# Side chains at a nanobody's interface with a helix-turn-helix regulator

The target is a helix-turn-helix transcriptional regulator from Neobacillus.

Target sequence: MDYYSHLDFGKALKKLRKERNLSQEKLADLSGLDRSYISILERNLKLPSLYTILALATGLGIKASEFIMEMEKIQYLIE

Starting nanobody (VHH), numbered sequentially rather than by an antibody scheme: EVQLVESGGGLVQPGGSLRLSCAASGSLSGIIRKAWYRQAPGKGRELVAGIEVDDITNYADSVKGRFTISRDNAKNTLYLQMNSLRPEDTAVYYCAFRKLDLVEREIDRYWGQGTLVTVSS

In silico complex, binder last:
């Protein structure tokens, strides 16, 4: 089974960002990334590299493992 | 530690071109963003162009279509090609790298000392 073929990175990123009351601009600043790239990622227009995921987790104040766990929770719930 | 050294600035006539270079050295793993900023006399520092680790580029509206950011990873060098230069492009141009520190879980920011670009008759 291709467990990861249906992961929604953008939904997970947006959920984690909003839970922390962060704008895209503020998350970009905290992650060291550009706001336009945050928007691209939340719309699932690009798959992020590992370093991008790690930077986002840093900006969100969580471990990368927690970010991955959140993506898996969304997949498992099958909204 | 990261060291950044800019070069290629100078005096140029309106409509002219310059190519800026930023040589990077030191511990370069984990760089997630490379960018050019500029600061004109009496103004704050502003983003000119950036390139993300995933090769997504972005430009200030004032330079779109005139400036091009690029990189040569084999030489650890970042470039800014500046065409159709205008007097308002006069500024000190700074190279900036952002590095992910996985141990401290922080984004480290590094700056060069800048190179002056003067666009004048």

All structures and outcomes described here come from computation, not from experiment.

## The surface around target D34 and Y37

The first variant combines D54→Y and I56→L in CDR2 with L100→N and I107→L in CDR3, and it is predicted to bind worse than the starting design. Originally, binder D54 hydrogen-bonds to target Y37, S49 and T52, while the other three residues make nonpolar contacts. The variant cannot be placed reliably on the target. Losing the aspartate or making position 100 polar could be responsible, but the effects cannot be separated. The starting design remains the parent, the best design so far, on which the next variant is built.

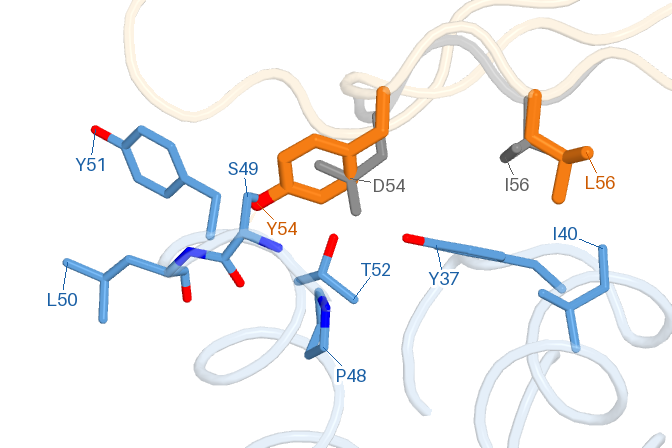
D54→Y and I56→L laid onto the parent's pose near target Y37, S49 and T52, with old side chains gray, new ones orange and target residues blue. Only one of the repeated predictions is pictured each time, with dashes for its possible hydrogen bonds; the text goes by what most predictions agree on, which may be fewer bonds.

I56→F, made alone in CDR2, is favored by the calculation. The isoleucine rests against target Y37 and K46, and phenylalanine keeps both while also reaching target S36 and I40. The broader ring probably helps by covering more of this helix. F56 is carried forward in the new parent.

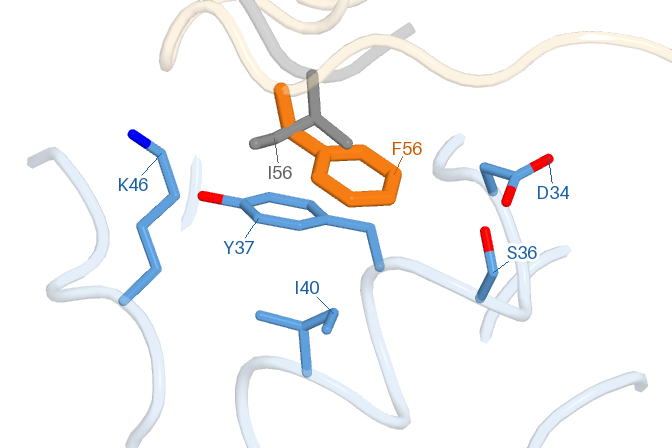
I56→F beside target S36, Y37, I40 and K46.

In CDR1, R33→Y leaves predicted binding about the same. Arginine lies against target D34 and forms a salt bridge with it, whereas tyrosine keeps the contact without the charge pairing. The salt bridge therefore seems replaceable. With no clear gain, the parent keeps R33.

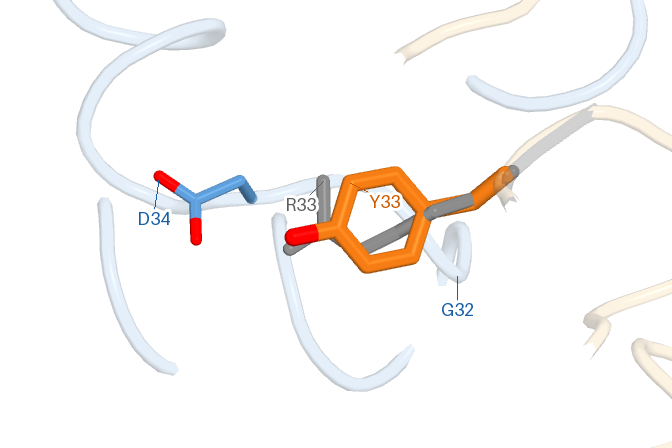
R33→Y next to target G32 and D34.

At the same position, R33→K underperforms in silico. Lysine could in principle preserve the salt bridge to target D34, yet no dependable binding arrangement emerges. Since tyrosine is tolerated, a flat group such as an aromatic ring or arginine's guanidinium may matter more here than positive charge.

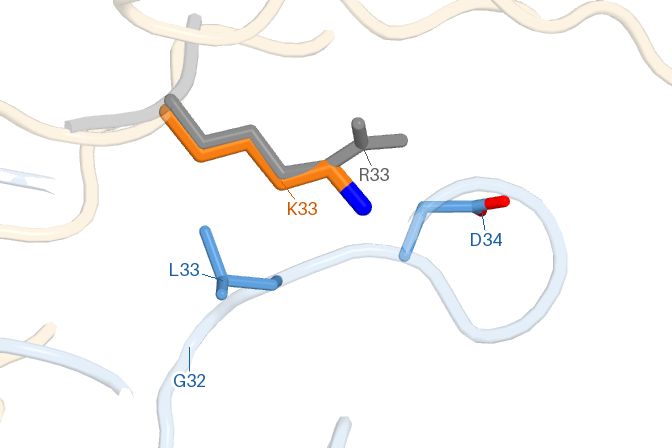
R33→K with target G32, L33 and D34.

Back in CDR2, F56→S is predicted to bind worse than the parent. Serine still touches target Y37 and adds a hydrogen bond to target K46, but no longer reaches target S36 or I40. Nearby, binder D54 loses its hydrogen bonds to target S49. Comparing serine, isoleucine and phenylalanine suggests that broad nonpolar coverage is worth more here than an added polar contact.

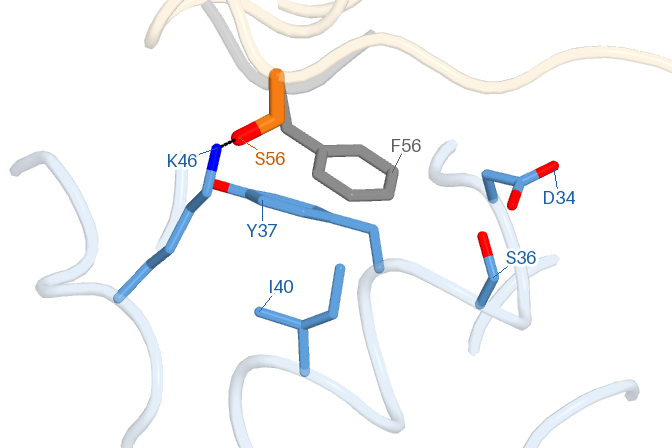
F56→S facing target S36, Y37, I40 and K46.

The CDR2 substitution E52→P is disfavored by the calculation. Glutamate contacts target L33 and Y37 and hydrogen-bonds to the backbone of target D34, while proline makes no lasting contact. In CDR3, binder R98 and R109 also lose hydrogen bonds to the target backbone. Proline restricts the main chain, so it may alter how the whole nanobody sits.

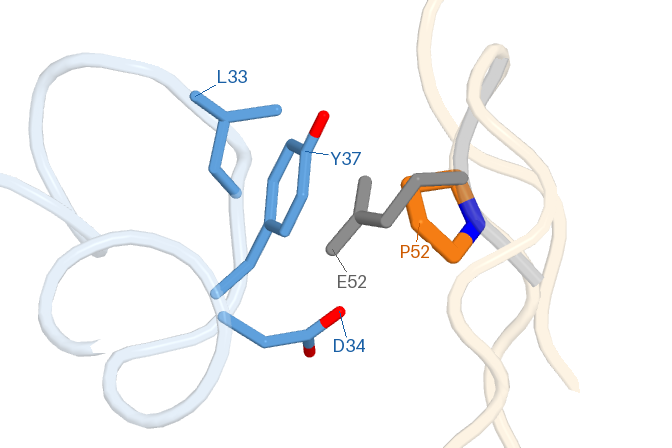
E52→P near target L33, D34 and Y37.

## The CDR3 patch and the CDR2 loop

With L100→P in CDR3, the calculation finds little difference from the parent, and L100 stays. Leucine spans target Y51, L54, A55 and T58, of which proline touches only A55. Meanwhile, binder I32 picks up target L33 and Y51. That adjustment may compensate, although other contacts are lost too, and it shows why a smaller footprint at one position need not mean a poorer prediction.

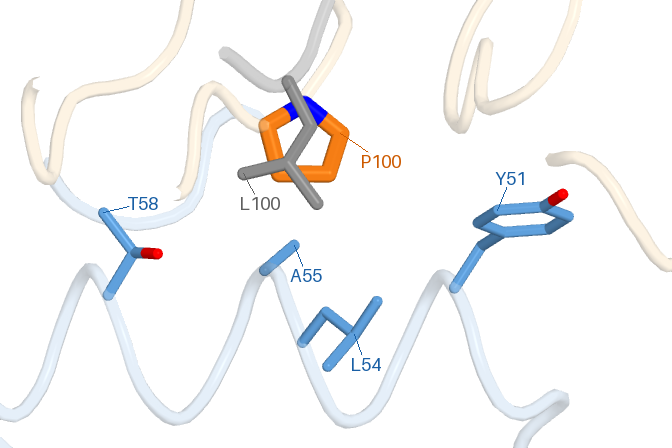
L100→P against target Y51, L54, A55 and T58.

E52→W, in CDR2, is predicted to bind far worse. The parent's glutamate fits among target L33, D34 and Y37, but with tryptophan no convincing complex is found. The large, rigid indole probably needs more room than this site offers.

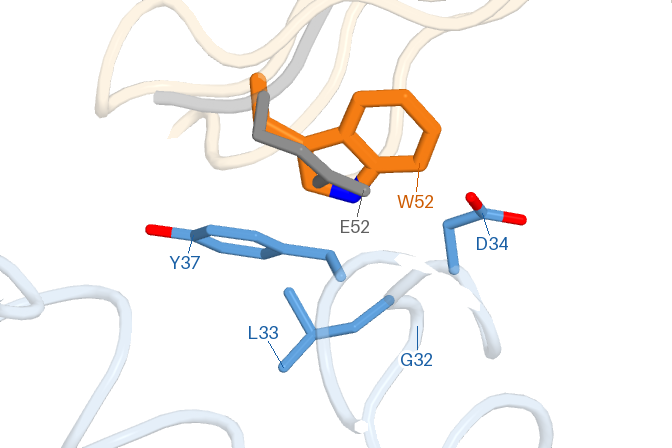
E52→W alongside target L33, D34 and Y37.

A variant joining N58→H in CDR2 to R105→Q, I107→M and R109→S in CDR3 underperforms in silico. In the parent, binder N58 hydrogen-bonds to target D34, binder I107 leans on target S31 and G32, and binder R109 forms a salt bridge with target D29. Removing binder R105 should ease repulsion from target K63, but any such benefit appears outweighed. The variant's placement is uncertain, and no single substitution can be blamed.

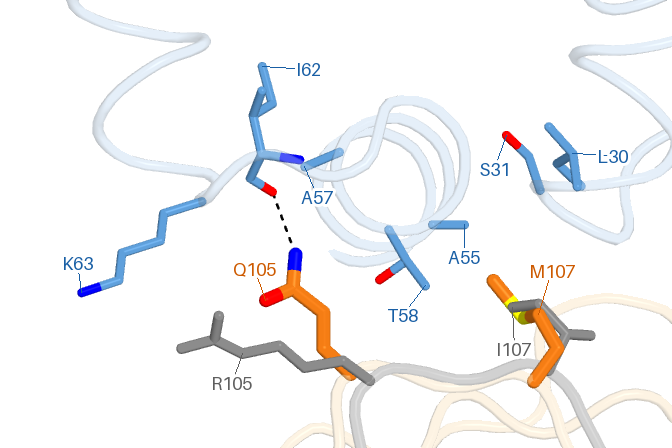
I107→M and R105→Q near target S31, A55, T58 and K63.

Together, D54→L, N58→Y, R98→G and L100→Q are strongly disfavored by the calculation. Leucine resembles aspartate in shape but cannot reproduce its hydrogen bonds to target Y37, S49 and T52. Glycine removes the CDR3 side chain that bonds to the backbone of target G32, glutamine brings a polar group to a largely nonpolar patch, and tyrosine replaces a partner of target D34. Any of these could contribute, and there is no trustworthy model of the complex to distinguish them.

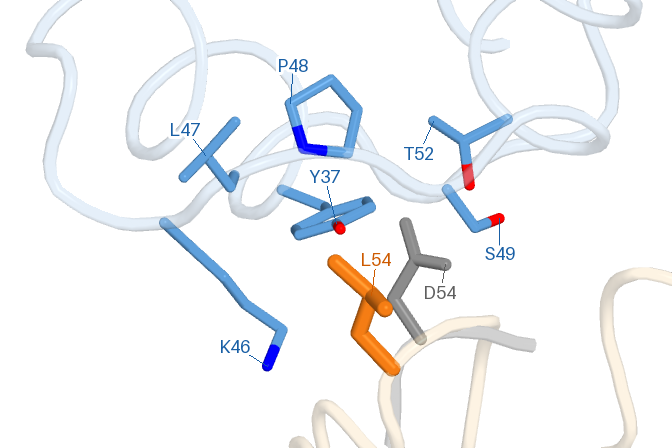
D54→L laid onto the parent's pose, with target Y37, K46, S49 and T52.

E52→N, in CDR2, is predicted to bind far better. Asparagine retains the contact with target Y37 but gives up those with target L33 and the D34 backbone, so the contacts alone do not explain the gain. One plausible reason is electrostatic, since in the starting design the glutamate lies close to the negative side chain of target D34. Proline and tryptophan also remove the charge, but asparagine does so without their rigidity or bulk. N52 joins F56 in the parent.

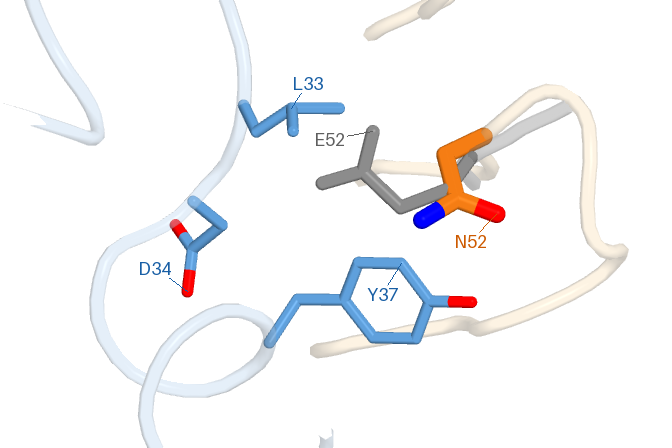
E52→N beside target L33, D34 and Y37.

In CDR3, L102→A underperforms by a wide margin in silico. Leucine meets target L54, whereas alanine has no stable contact with the target. Binder L100 also loses target Y51, and binder R98 and R109 lose their hydrogen bonds to the target backbone. A large side chain at 102 may thus help hold the rest of the loop in place.

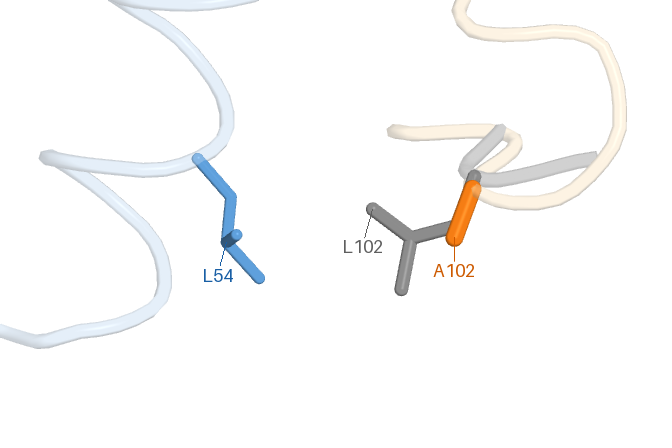
L102→A opposite target L54.

The combination of N52→Y, F56→L, L100→R and R105→K is predicted to bind much worse. With no reliable structure for it, the explanation rests on the parent's contacts. Tyrosine may crowd the site beside target Y37, as proposed for tryptophan, and leucine offers less surface to target S36 and I40. Arginine brings a charge toward target L54 and A55, while lysine replaces a residue that only grazes the target. Their individual effects remain unknown.

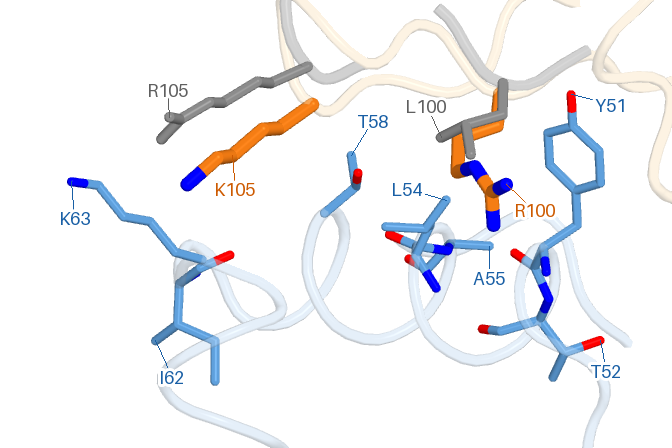
L100→R and R105→K laid onto the parent's pose, near target L54, A55, T58 and K63.

## Target Y51 and its surroundings

S29→F in CDR1 is roughly neutral in the calculation. Serine has no persistent contact, and phenylalanine reaches target Y51. However, binder L100 loses its own contact with that tyrosine, and binder R98 and I107 lose interactions with target G32. The ring appears to trade one set of contacts for another, and it is not carried forward.

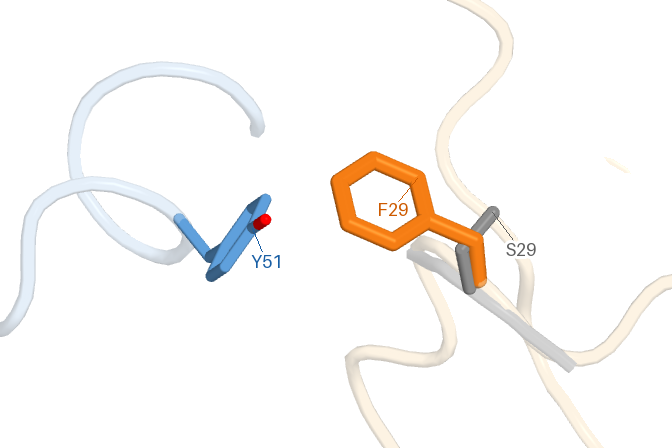
S29→F near target Y51.

One position along, G30→D is predicted to bind worse. Glycine only brushes target Y51, while aspartate lies against it and forms a hydrogen bond. Binder L100 again loses that tyrosine. The cost of stripping water from a carboxylate may exceed what the new bond returns, though the contacts do not settle the matter.

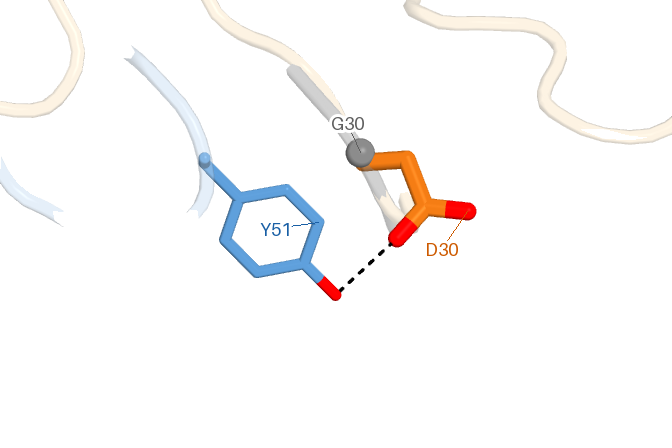
G30→D next to target Y51.

G30→S, D54→S, L100→E and I107→L, spread over all three loops, are heavily disfavored by the calculation. The variant finds no well-defined position on the target. Serine at 54 is probably too short to maintain the bonds to target Y37, S49 and T52, and glutamate at 100 puts a charge where leucine covers target L54 and A55. The milder changes at 30 and 107 cannot be judged separately.

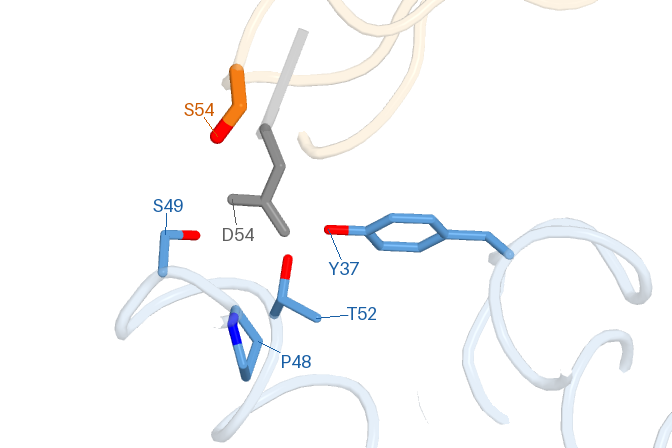
D54→S laid onto the parent's pose, with target Y37, P48, S49 and T52.

Another variant spanning all three loops, with G30→I, V53→I, L102→Y and R105→Q, outperforms the parent in silico. Binder I30 now rests on target Y51, and binder I53 keeps the valine's contact with the same ring. Binder Y102 preserves the contact with target L54 and adds a hydrogen bond to the backbone of target A64. Binder Q105 settles against target T58, with no positive charge to oppose target K63.

Elsewhere, binder I32 exchanges target G32 for L33 and A55, while binder L100 loses target Y51. Nonpolar cover from CDR1 and the new backbone bond are both plausible contributors, but no substitution is isolated. All four are carried forward.

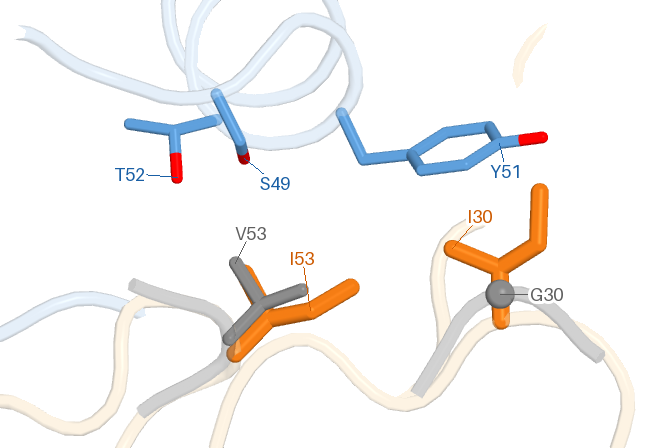
V53→I and G30→I around target S49, Y51 and T52.

E106→V in CDR3 makes no appreciable difference to predicted binding. Glutamate and valine both merely skim target T58, which probably explains why such different chemistry has so little effect. The parent keeps E106.

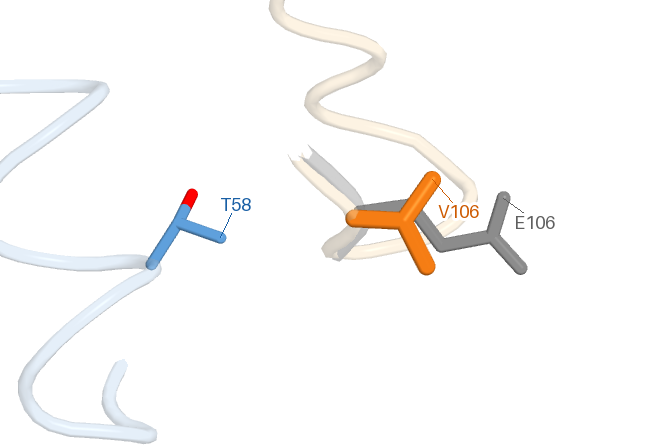
E106→V near target T58.

D54→Q in CDR2 is predicted to bind far worse. The parent's aspartate hydrogen-bonds to the side chains of target Y37, S49 and T52 and to the S49 backbone, whereas glutamine yields no credible bound arrangement. Glutamine can form hydrogen bonds, but it is longer and uncharged. This single substitution suggests that the cluster of target hydroxyls needs a short carboxylate, in keeping with the combined variants that replace D54.

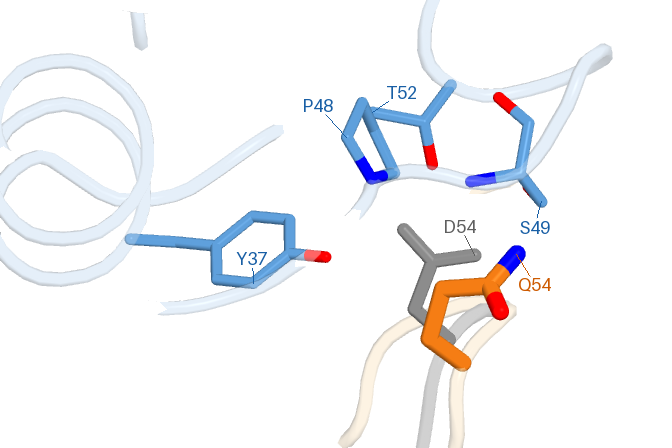
D54→Q laid onto the parent's pose, beside target Y37, P48, S49 and T52.

## The interface as a whole

The best design overall carries G30→I, E52→N, V53→I, I56→F, L102→Y and R105→Q. It is predicted to bind far better than the starting nanobody, and its interface is modelled with confidence.

Final sequence: EVQLVESGGGLVQPGGSLRLSCAASGSLSIIIRKAWYRQAPGKGRELVAGINIDDFTNYADSVKGRFTISRDNAKNTLYLQMNSLRPEDTAVYYCAFRKLDYVEQEIDRYWGQGTLVTVSS

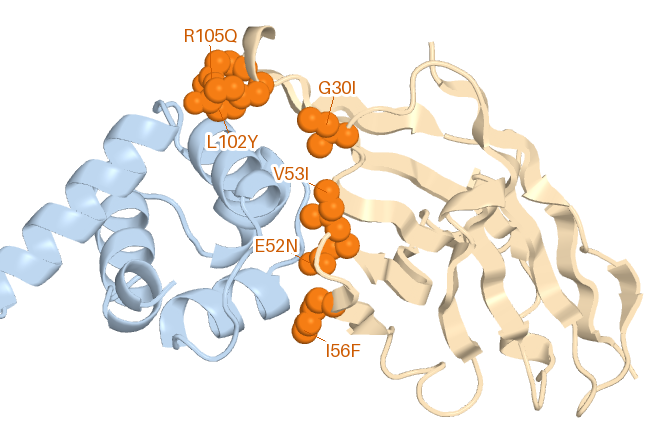
The whole final complex, with the target pale blue, the binder pale orange and the side chains that differ from the start shown as orange spheres.

The predictions favor a binder that meets target Y37 with three kinds of CDR2 side chain. Aspartate at 54 supplies the hydrogen bonds, which extend to target S49 and T52. An aromatic ring at 56 covers the helix out to target I40. At 52, near the acidic target D34, a compact, neutral amide fares best among the residues tried.

Along the target helix running from Y51 through T58, the predictions favor mostly nonpolar coverage, provided by binder I30, I32, I53, L100, Y102 and I107. The clearest need is for a large side chain at 102 that reaches target L54. Binder I30, I53, Y102 and Q105 are supported only as a group. Arginine or tyrosine serves at binder position 33, and positions 29 and 106 tolerate the changes tried.

The calculations argue against replacing binder D54, shrinking 56 or 102, and placing proline, tryptophan or the original glutamate at 52. Lysine at 33 and aspartate at 30 are also disfavored. Polar or charged residues at 100 deserve caution, although they appear only alongside other substitutions.